User: The target is an ABM domain-containing protein from Nitrosocosmicus.

Target sequence: MSENIHVRAEFLIKEDNVEQFKKLIREMSRAVEVNEPTTLVYQAYFNTDGTKCMVPETYVDSKAVISHNESDASKMILPKIFNIAKLNTLDVYGNPNNELKKLLVGFNSQIFNLYTGFSRKGE

Starting minibinder: SEIERIRRWLAFMAEYLQELSLTLYILSAAAFEAGLRAKAGDPEGARKYRRLIKEYRALKKYYEKAVDEVMAAQERLRELERAARNQ

The predicted pose of the binder on its target:
């Protein structure tokens, strides 16, 4: 039984903002890696011209997602990202608790509950 | 129909709440920055922090009430859709 929450965020970025967005998302990723041990995966993937970015994330549980949303990195970097890019979709996989469900309403997220499967986990 | 009205309202509210969410992030970031200045002894930073935190809290309370209304409407929609399938 997994309490893990997986998130997939899609950002749309105007051509003129691609280099700045890459700088910001790199800064965000490093801050998360250093400061958020309950965030297990935080990666950014770009299409060919950099105008679409997919950010897969994995959190140990619902509280970890909320903690990330309220982190210093999120407070300092996300507003800059939102200023130059559109969060087009934010979809969630797992079984979020009630507090996380309330947070997700503000992102108009689709929630996909766990049915079956496994994760191979390294240390 | 009531189903169609609720769906339309939910679509509108999803967009509206995204805008409020962004505003809350902006206020939170500004308050955090002012707080750093206040910790460094800047009285202007301290005053700005207090103002922004007050604004943030007021908007967040309004936002949370709106979220509760959306969640209640989602539940009502599910009930109505279930009833329609049973006809």
């Amino acid at each position: 039984m997994s309490e893990n929450i997986h998130v997939r965020a899609e950002f749309l970025i105007k051509e003129d903002n691609v280099e700045q967005f890459k700088k910001l998302i790199r800064e965000m990723s490093r801050a998360v890696e250093v400061n958020e041990p309950t965030t297990l995966v935080y990666q950014a993937y770009f299409n060919t011209d950099g105008t679409k970015c997919m950010v897969p994330e994995t959190y140990v549980d619902s509280k970890a997602v909320i903690s990330h949303n309220e982190s210093d990195a999120s407070k300092m970097i996300l507003p800059k990202i939102f200023n130059i890019a559109k969060l087009n979709t934010l979809d969630v996989y797992g079984n979020p608790n009630n507090e996380l469900k309330k947070l997700l309403v503000g992102f108009n997220s689709q929630i996909f509950n766990l049915y079956t499967g496994f994760s191979r986990k390294g240390e | 129909s009531e189903i169609e009205r609720i769906r339309r309202w939910l679509a509108f509210m999803a967009e509206y709440l995204q805008e409020l969410s962004l505003t809350l992030y902006i206020l939170s970031a500004a308050a955090f920055e002012a707080g750093l200045r206040a910790k460094a002894g800047d009285p202007e930073g301290a005053r700005k922090y207090r103002r922004l935190i007050k604004e943030y809290r007021a908007l967040k309370k309004y936002y949370e009430k709106a979220v509760d209304e959306v969640m209640a409407a989602q539940e009502r929609l599910r009930e109505l859709e279930r009833a329609a399938r049973n006809q």

All structures and binding effects discussed here, however plausible, are computed predictions rather than measurements.

The binder's Q18 rests on target F107, and its A29 on target P79. If you tried Q18L+A29V, what outcome would you anticipate?

Expert: A predicted decline, so the starting design remains the running best. The variant finds no reliable pose, leaving the cause unclear.

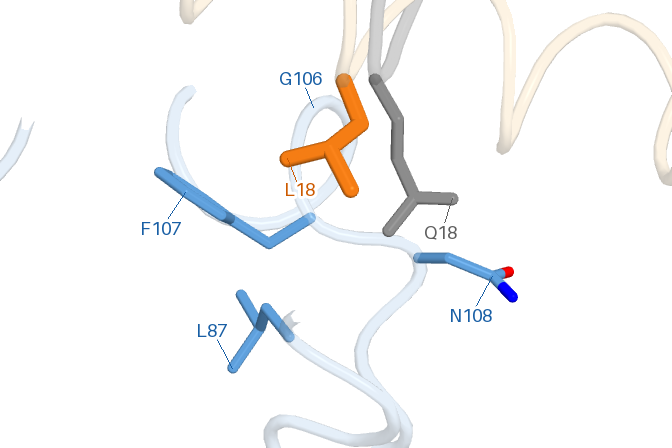
Q18L near target L87, F107 and N108, with old side chains gray, new ones orange and target residues blue. Throughout, dashed lines are the polar contacts of just the one model drawn; some don't hold up in repeat predictions, and the text doesn't count them.

User: Binder Y25 hydrogen-bonds to target N69 and lies against L78, F82 and F107. Does Q18L+Y25K weaken or strengthen predicted binding?

Expert: Neither; it's about steady, and the running best stays. L18 still touches target F107, while K25 keeps N69 and F82. The hydrogen bond to the target's G106 backbone passes from binder Y63 to S21. Lysine's long stem and polar tip may partly stand in for tyrosine here.

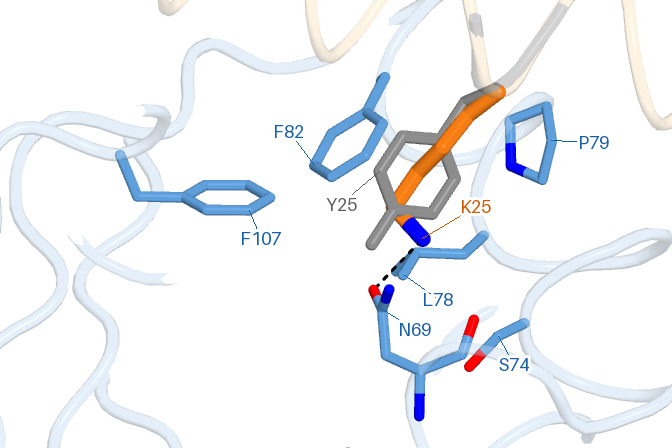
Y25K near target N69, L78, F82 and F107.

User: Binder L22 touches target F82, and binder F32 lies on target D72 and M76. How does L22M+F32K fare against the running best?

Expert: It fares far better in the predictions and becomes the running best. M22 reaches both target F82 and F107, while K32 has no lasting contact. Binder Q18 gains a hydrogen bond to the target's L87 backbone, and binder S21 and I26 meet target G106 and N83. Flexible methionine may fit the aromatic patch better, though neither change is tested alone.

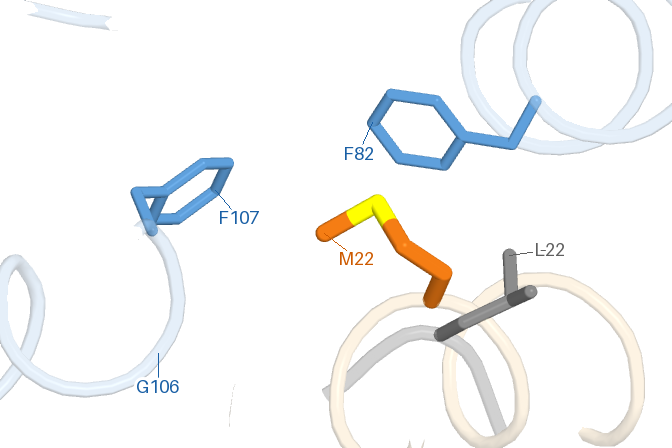
L22M near target F82, G106 and F107.

User: Binder A14 sits against target N108, and M22 against target F82 and F107. Would the binder be expected to bind better or worse after A14Y+M22L?

Expert: Much worse, with no dependable pose. Tyrosine may be too bulky beside N108, or the return to leucine may undo a useful fit.

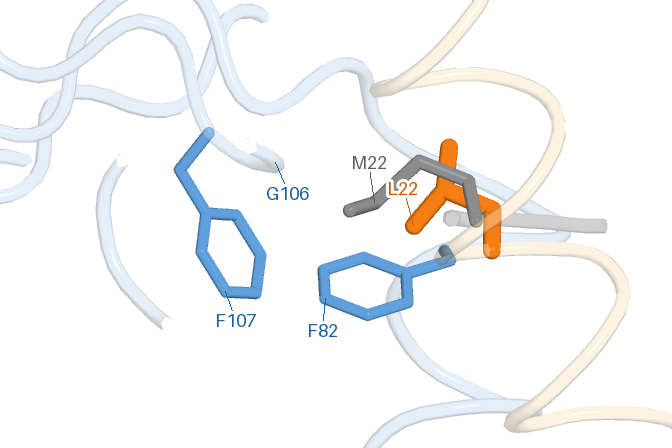
M22L near target F82, G106 and F107.

User: Binder Q18 now bonds to the target's L87 backbone and touches F107 and N108, while binder V70 touches target V105. What would you anticipate from Q18M+V70I?

Expert: A decline in predicted binding. I70 keeps target V105, and M18 lies against L87, F107 and N108, but without the hydrogen bond. Binder L17 and M71 gain contacts, while S21 leaves target G106. The extra packing may not make up for losing glutamine's amide.

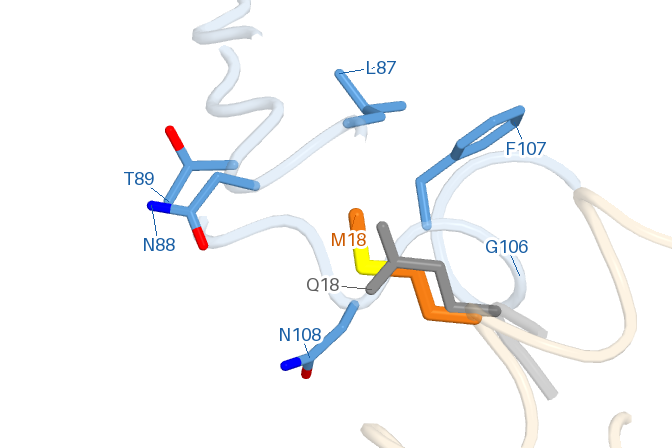
Q18M near target L87, F107 and N108.

User: Binder A14 touches target N108, S21 touches target G106, and Y25 holds target N69, L78, F82 and F107. Does A14Y+S21I+Y25M weaken or strengthen binding?

Expert: It weakens predicted binding greatly. Y14 keeps target N108, I21 touches G106 and F107, and M25 lies on L78, P79 and F82 with no bond to N69. Binder Q18 also loses its hydrogen bond and packing, so the larger neighbors may be displacing it.

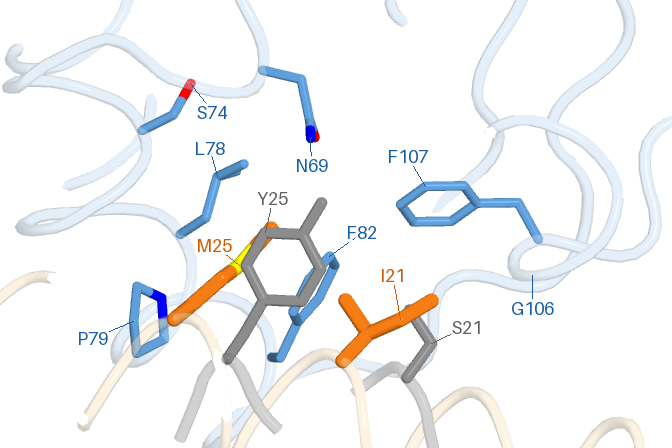
Y25M and S21I near target N69, F82, G106 and F107.

User: Binder M22 touches target F82 and F107, I26 touches target N83, and D68 forms a salt bridge with target K102. How does M22P+I26V+D68E compare with the running best?

Expert: It is predicted to fare better, and all three changes carry forward. P22 keeps target F82, V26 moves to P79, and E68 has no stable contact. Binder Q18 trades its bond to target L87 for bonds to N108 and the N88 backbone, and binder S21 bonds to the target's G106 backbone. Proline usually strains a helix, but the smaller side chains may let this one settle closer.

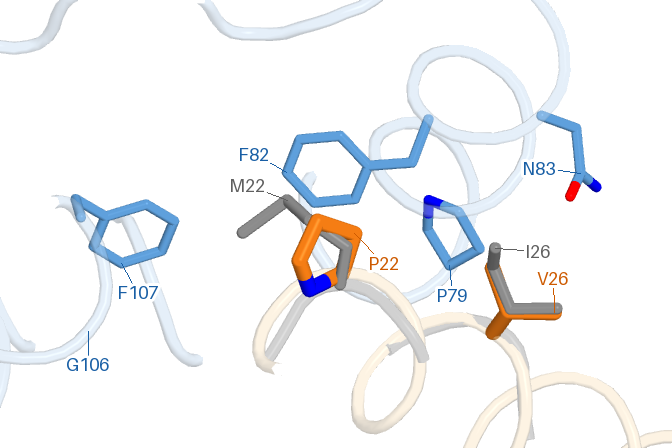
I26V and M22P near target P79, F82, N83 and F107.

User: Binder E15 grazes target N108, V26 rests on target P79, and Y63 on target G106. Would binding be better or worse after E15I+V26I+Y63R?

Expert: Worse, the predictions suggest. I15 makes no lasting contact, I26 shifts to target F82 and N83, and R63 only brushes L103, G106 and F107. Binder Q18 and S21 lose packing too, perhaps because the first helix sits differently.

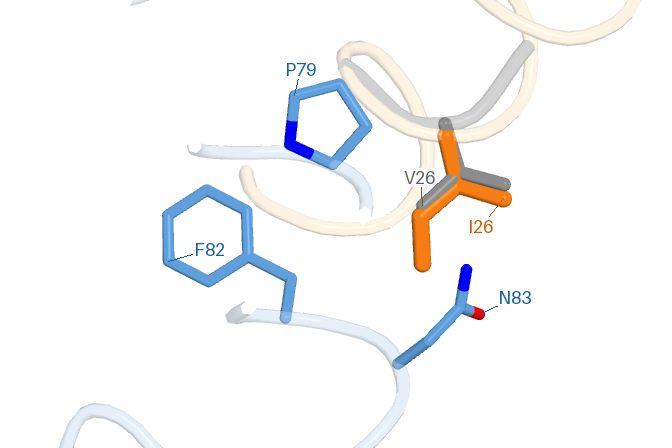
V26I near target P79, F82 and N83.

User: Binder P22 touches target F82, Y25 holds target N69, L78, F82 and F107, and A29 meets target P79. What would you expect from P22K+Y25R+A29S?

Expert: A steep predicted decline, with no convincing pose. Adding two charges and a hydroxyl against a largely nonpolar patch is probably too costly.

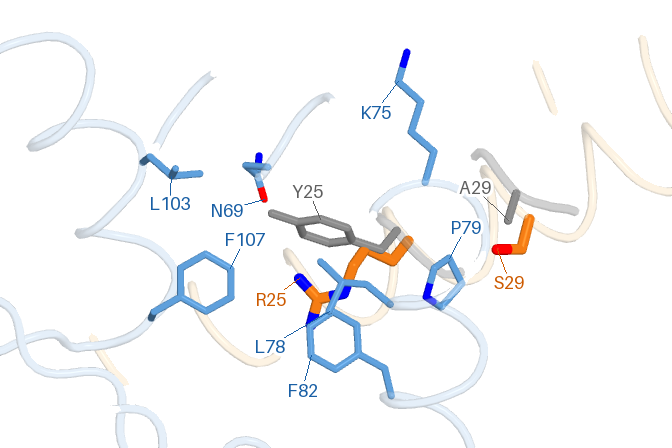
Y25R and A29S, laid onto the earlier pose, near target N69, P79 and F82.

User: Binder S21 bonds to the target's G106 backbone, and Y25 bridges target N69 and the nonpolar patch. Does S21I+Y25K weaken or strengthen binding?

Expert: It sharply weakens predicted binding, and no trustworthy pose emerges. Y25K was tolerated alongside Q18L in the starting design, where S21 gained that backbone bond. Isoleucine's side chain cannot make it, which may explain the difference, though the rest of the binder differs too.

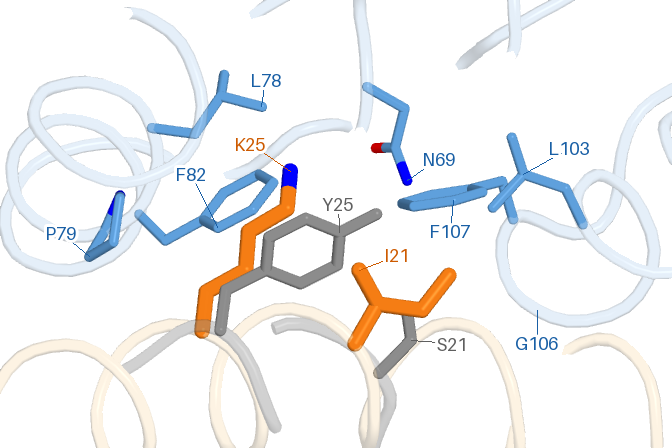
Y25K and S21I, laid onto the earlier pose, near target N69, F82 and G106.

User: Binder A14 touches target N108, Q18 bonds to target N88 and N108, and Y25 to target N69. How does A14Y+Q18L+Y25M fare?

Expert: Far worse than the running best in the predictions. Y14 still touches target N108, but L18 keeps only F107 and M25 only F82. Losing the hydrogen bonds at both 18 and 25, along with much of their packing, is the likely reason.

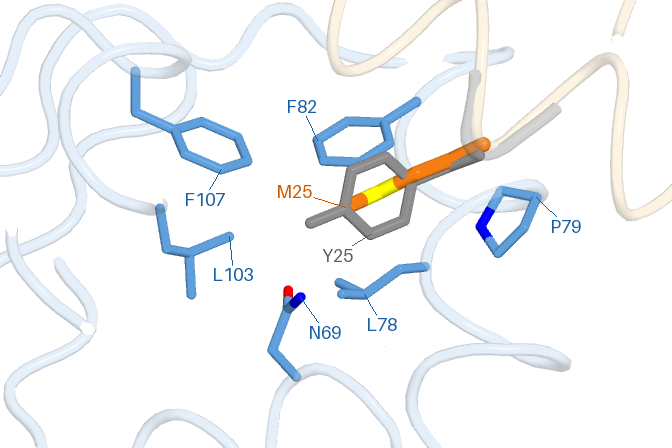
Y25M near target N69, L78, F82 and F107.

User: On the binder's second helix, V67 touches target K102 and V105, and M71 touches K102. Would it bind better or worse after V67A+M71K?

Expert: Much worse, as modelled, and the pose is uncertain. Alanine probably leaves a gap, while the new lysine may repel target K102.

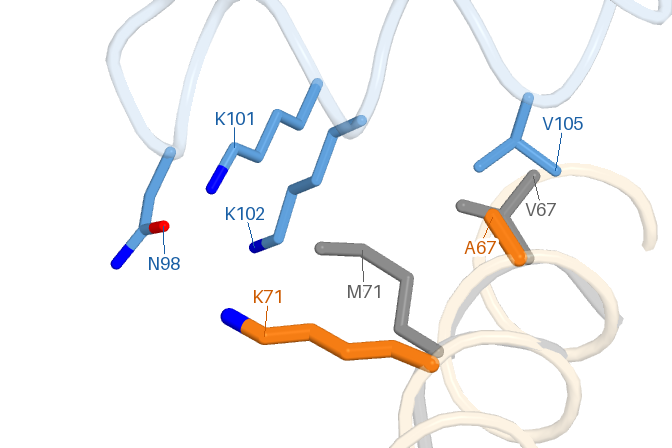
M71K and V67A, laid onto the earlier pose, near target K102 and V105.

User: Binder Y25 spans target N69, L78, F82 and F107, and M71 lies along target K102. What would you anticipate from Y25T+M71Q?

Expert: A large predicted decline, without a reliable pose. Threonine is probably too short to cover tyrosine's site, and glutamine may suit the nonpolar stem of K102 less than methionine does.

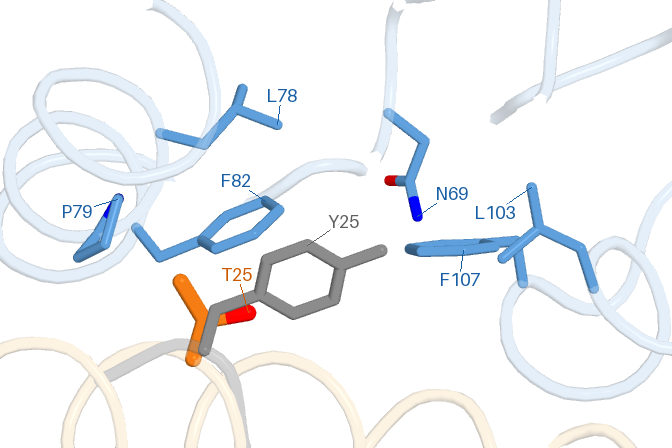
Y25T, laid onto the earlier pose, near target N69, L78, F82 and F107.

User: Binder A14 meets target N108, Y25 bonds to target N69, and V26 rests on target P79. Does A14Y+Y25M+V26I weaken or strengthen binding?

Expert: It weakens it considerably in the predictions. Y14 keeps target N108 and I26 spreads over P79, F82 and N83, but M25 retains only F82 and F107. Binder Q18 loses target F107 and its bond to N108. Again, added packing seems a poor trade for hydrogen bonds.

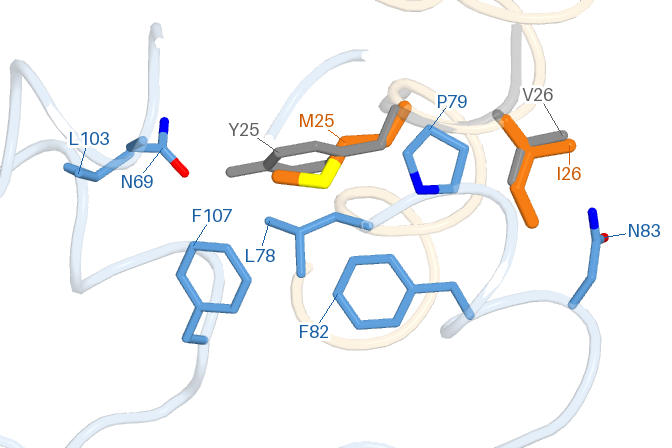
Y25M and V26I near target N69, P79, F82 and N83.

User: Binder Q18 bonds to target N88 and N108, and P22 touches target F82. How does Q18L+P22L compare with the running best?

Expert: It is predicted to fare far worse. L22 keeps target F82 and L18 keeps F107, but glutamine's bonds vanish, and a new salt bridge from binder K32 to target D72 doesn't rescue the variant. Q18 made no such bonds in the starting design, which may be why Q18L+Y25K was tolerated there.

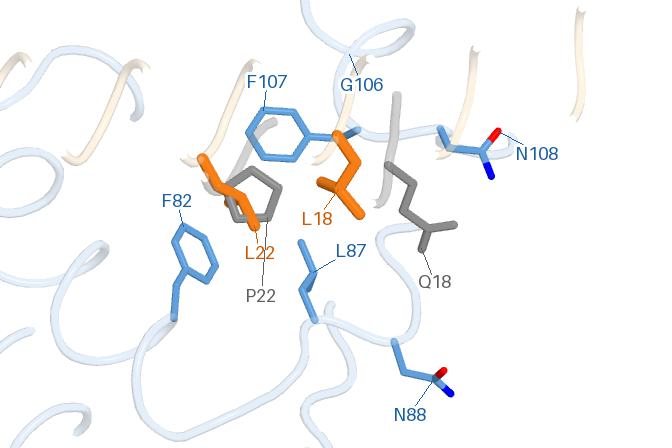
Q18L and P22L near target F82, N88, F107 and N108.

User: With binder Q18 bonded to target N88 and N108, and V26 on target P79, would binding be better or worse after Q18V+V26A?

Expert: Much worse, by prediction. V18 touches only target F107, and A26 scarcely reaches P79. Binder S21, A29 and Y63 also lose packing, suggesting that the shorter side chains loosen the wider interface.

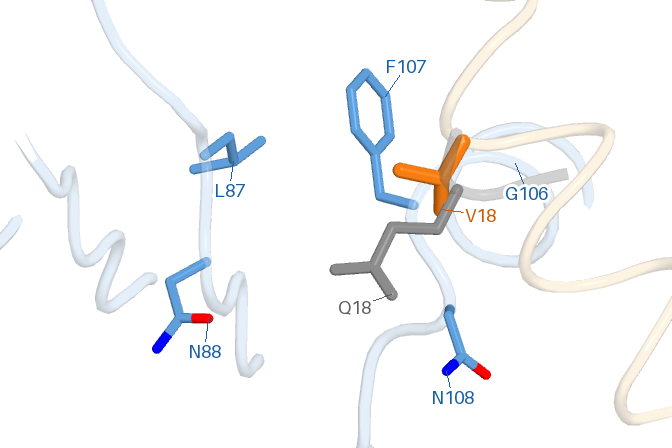
Q18V near target N88, F107 and N108.

User: Which design is best overall?

Expert: The one with L22P+I26V+F32K+D68E relative to the start. It is predicted to bind far better than the starting design, with a confidently modelled interface.

Final sequence: SEIERIRRWLAFMAEYLQELSPTLYVLSAAAKEAGLRAKAGDPEGARKYRRLIKEYRALKKYYEKAVEEVMAAQERLRELERAARNQ

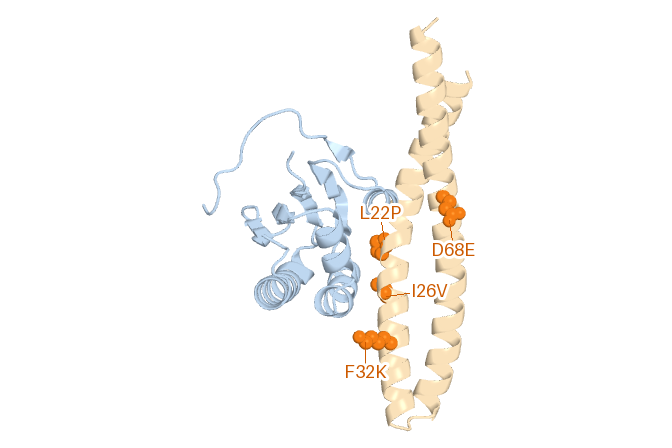
The final complex, with the target pale blue, the binder pale orange and the changed side chains as orange spheres.

User: What does this target want from a binder?

Expert: The predictions favor nonpolar packing framed by hydrogen bonds, though the changes came in groups, so individual roles are inferred. On the binder's first helix, they favor glutamine at 18 for target N108 and the N88 backbone, serine at 21 for the G106 backbone, and tyrosine at 25 to reach N69 while covering L78, F82 and F107. Compact P22, V26 and A29 fit against target F82 and P79, and binder E19 pairs with target K86.

On the second helix, they favor Y63 against target G106, and nonpolar V67, V70 and M71 around target K102 and V105. Steady contacts from binder positions 32 and 68 appear dispensable.

The predictions weigh against bulk at binder positions 14 and 21, nonpolar replacements for a hydrogen-bonded Q18, replacing Y25 in the improved designs, and a smaller or more polar surface facing target K102.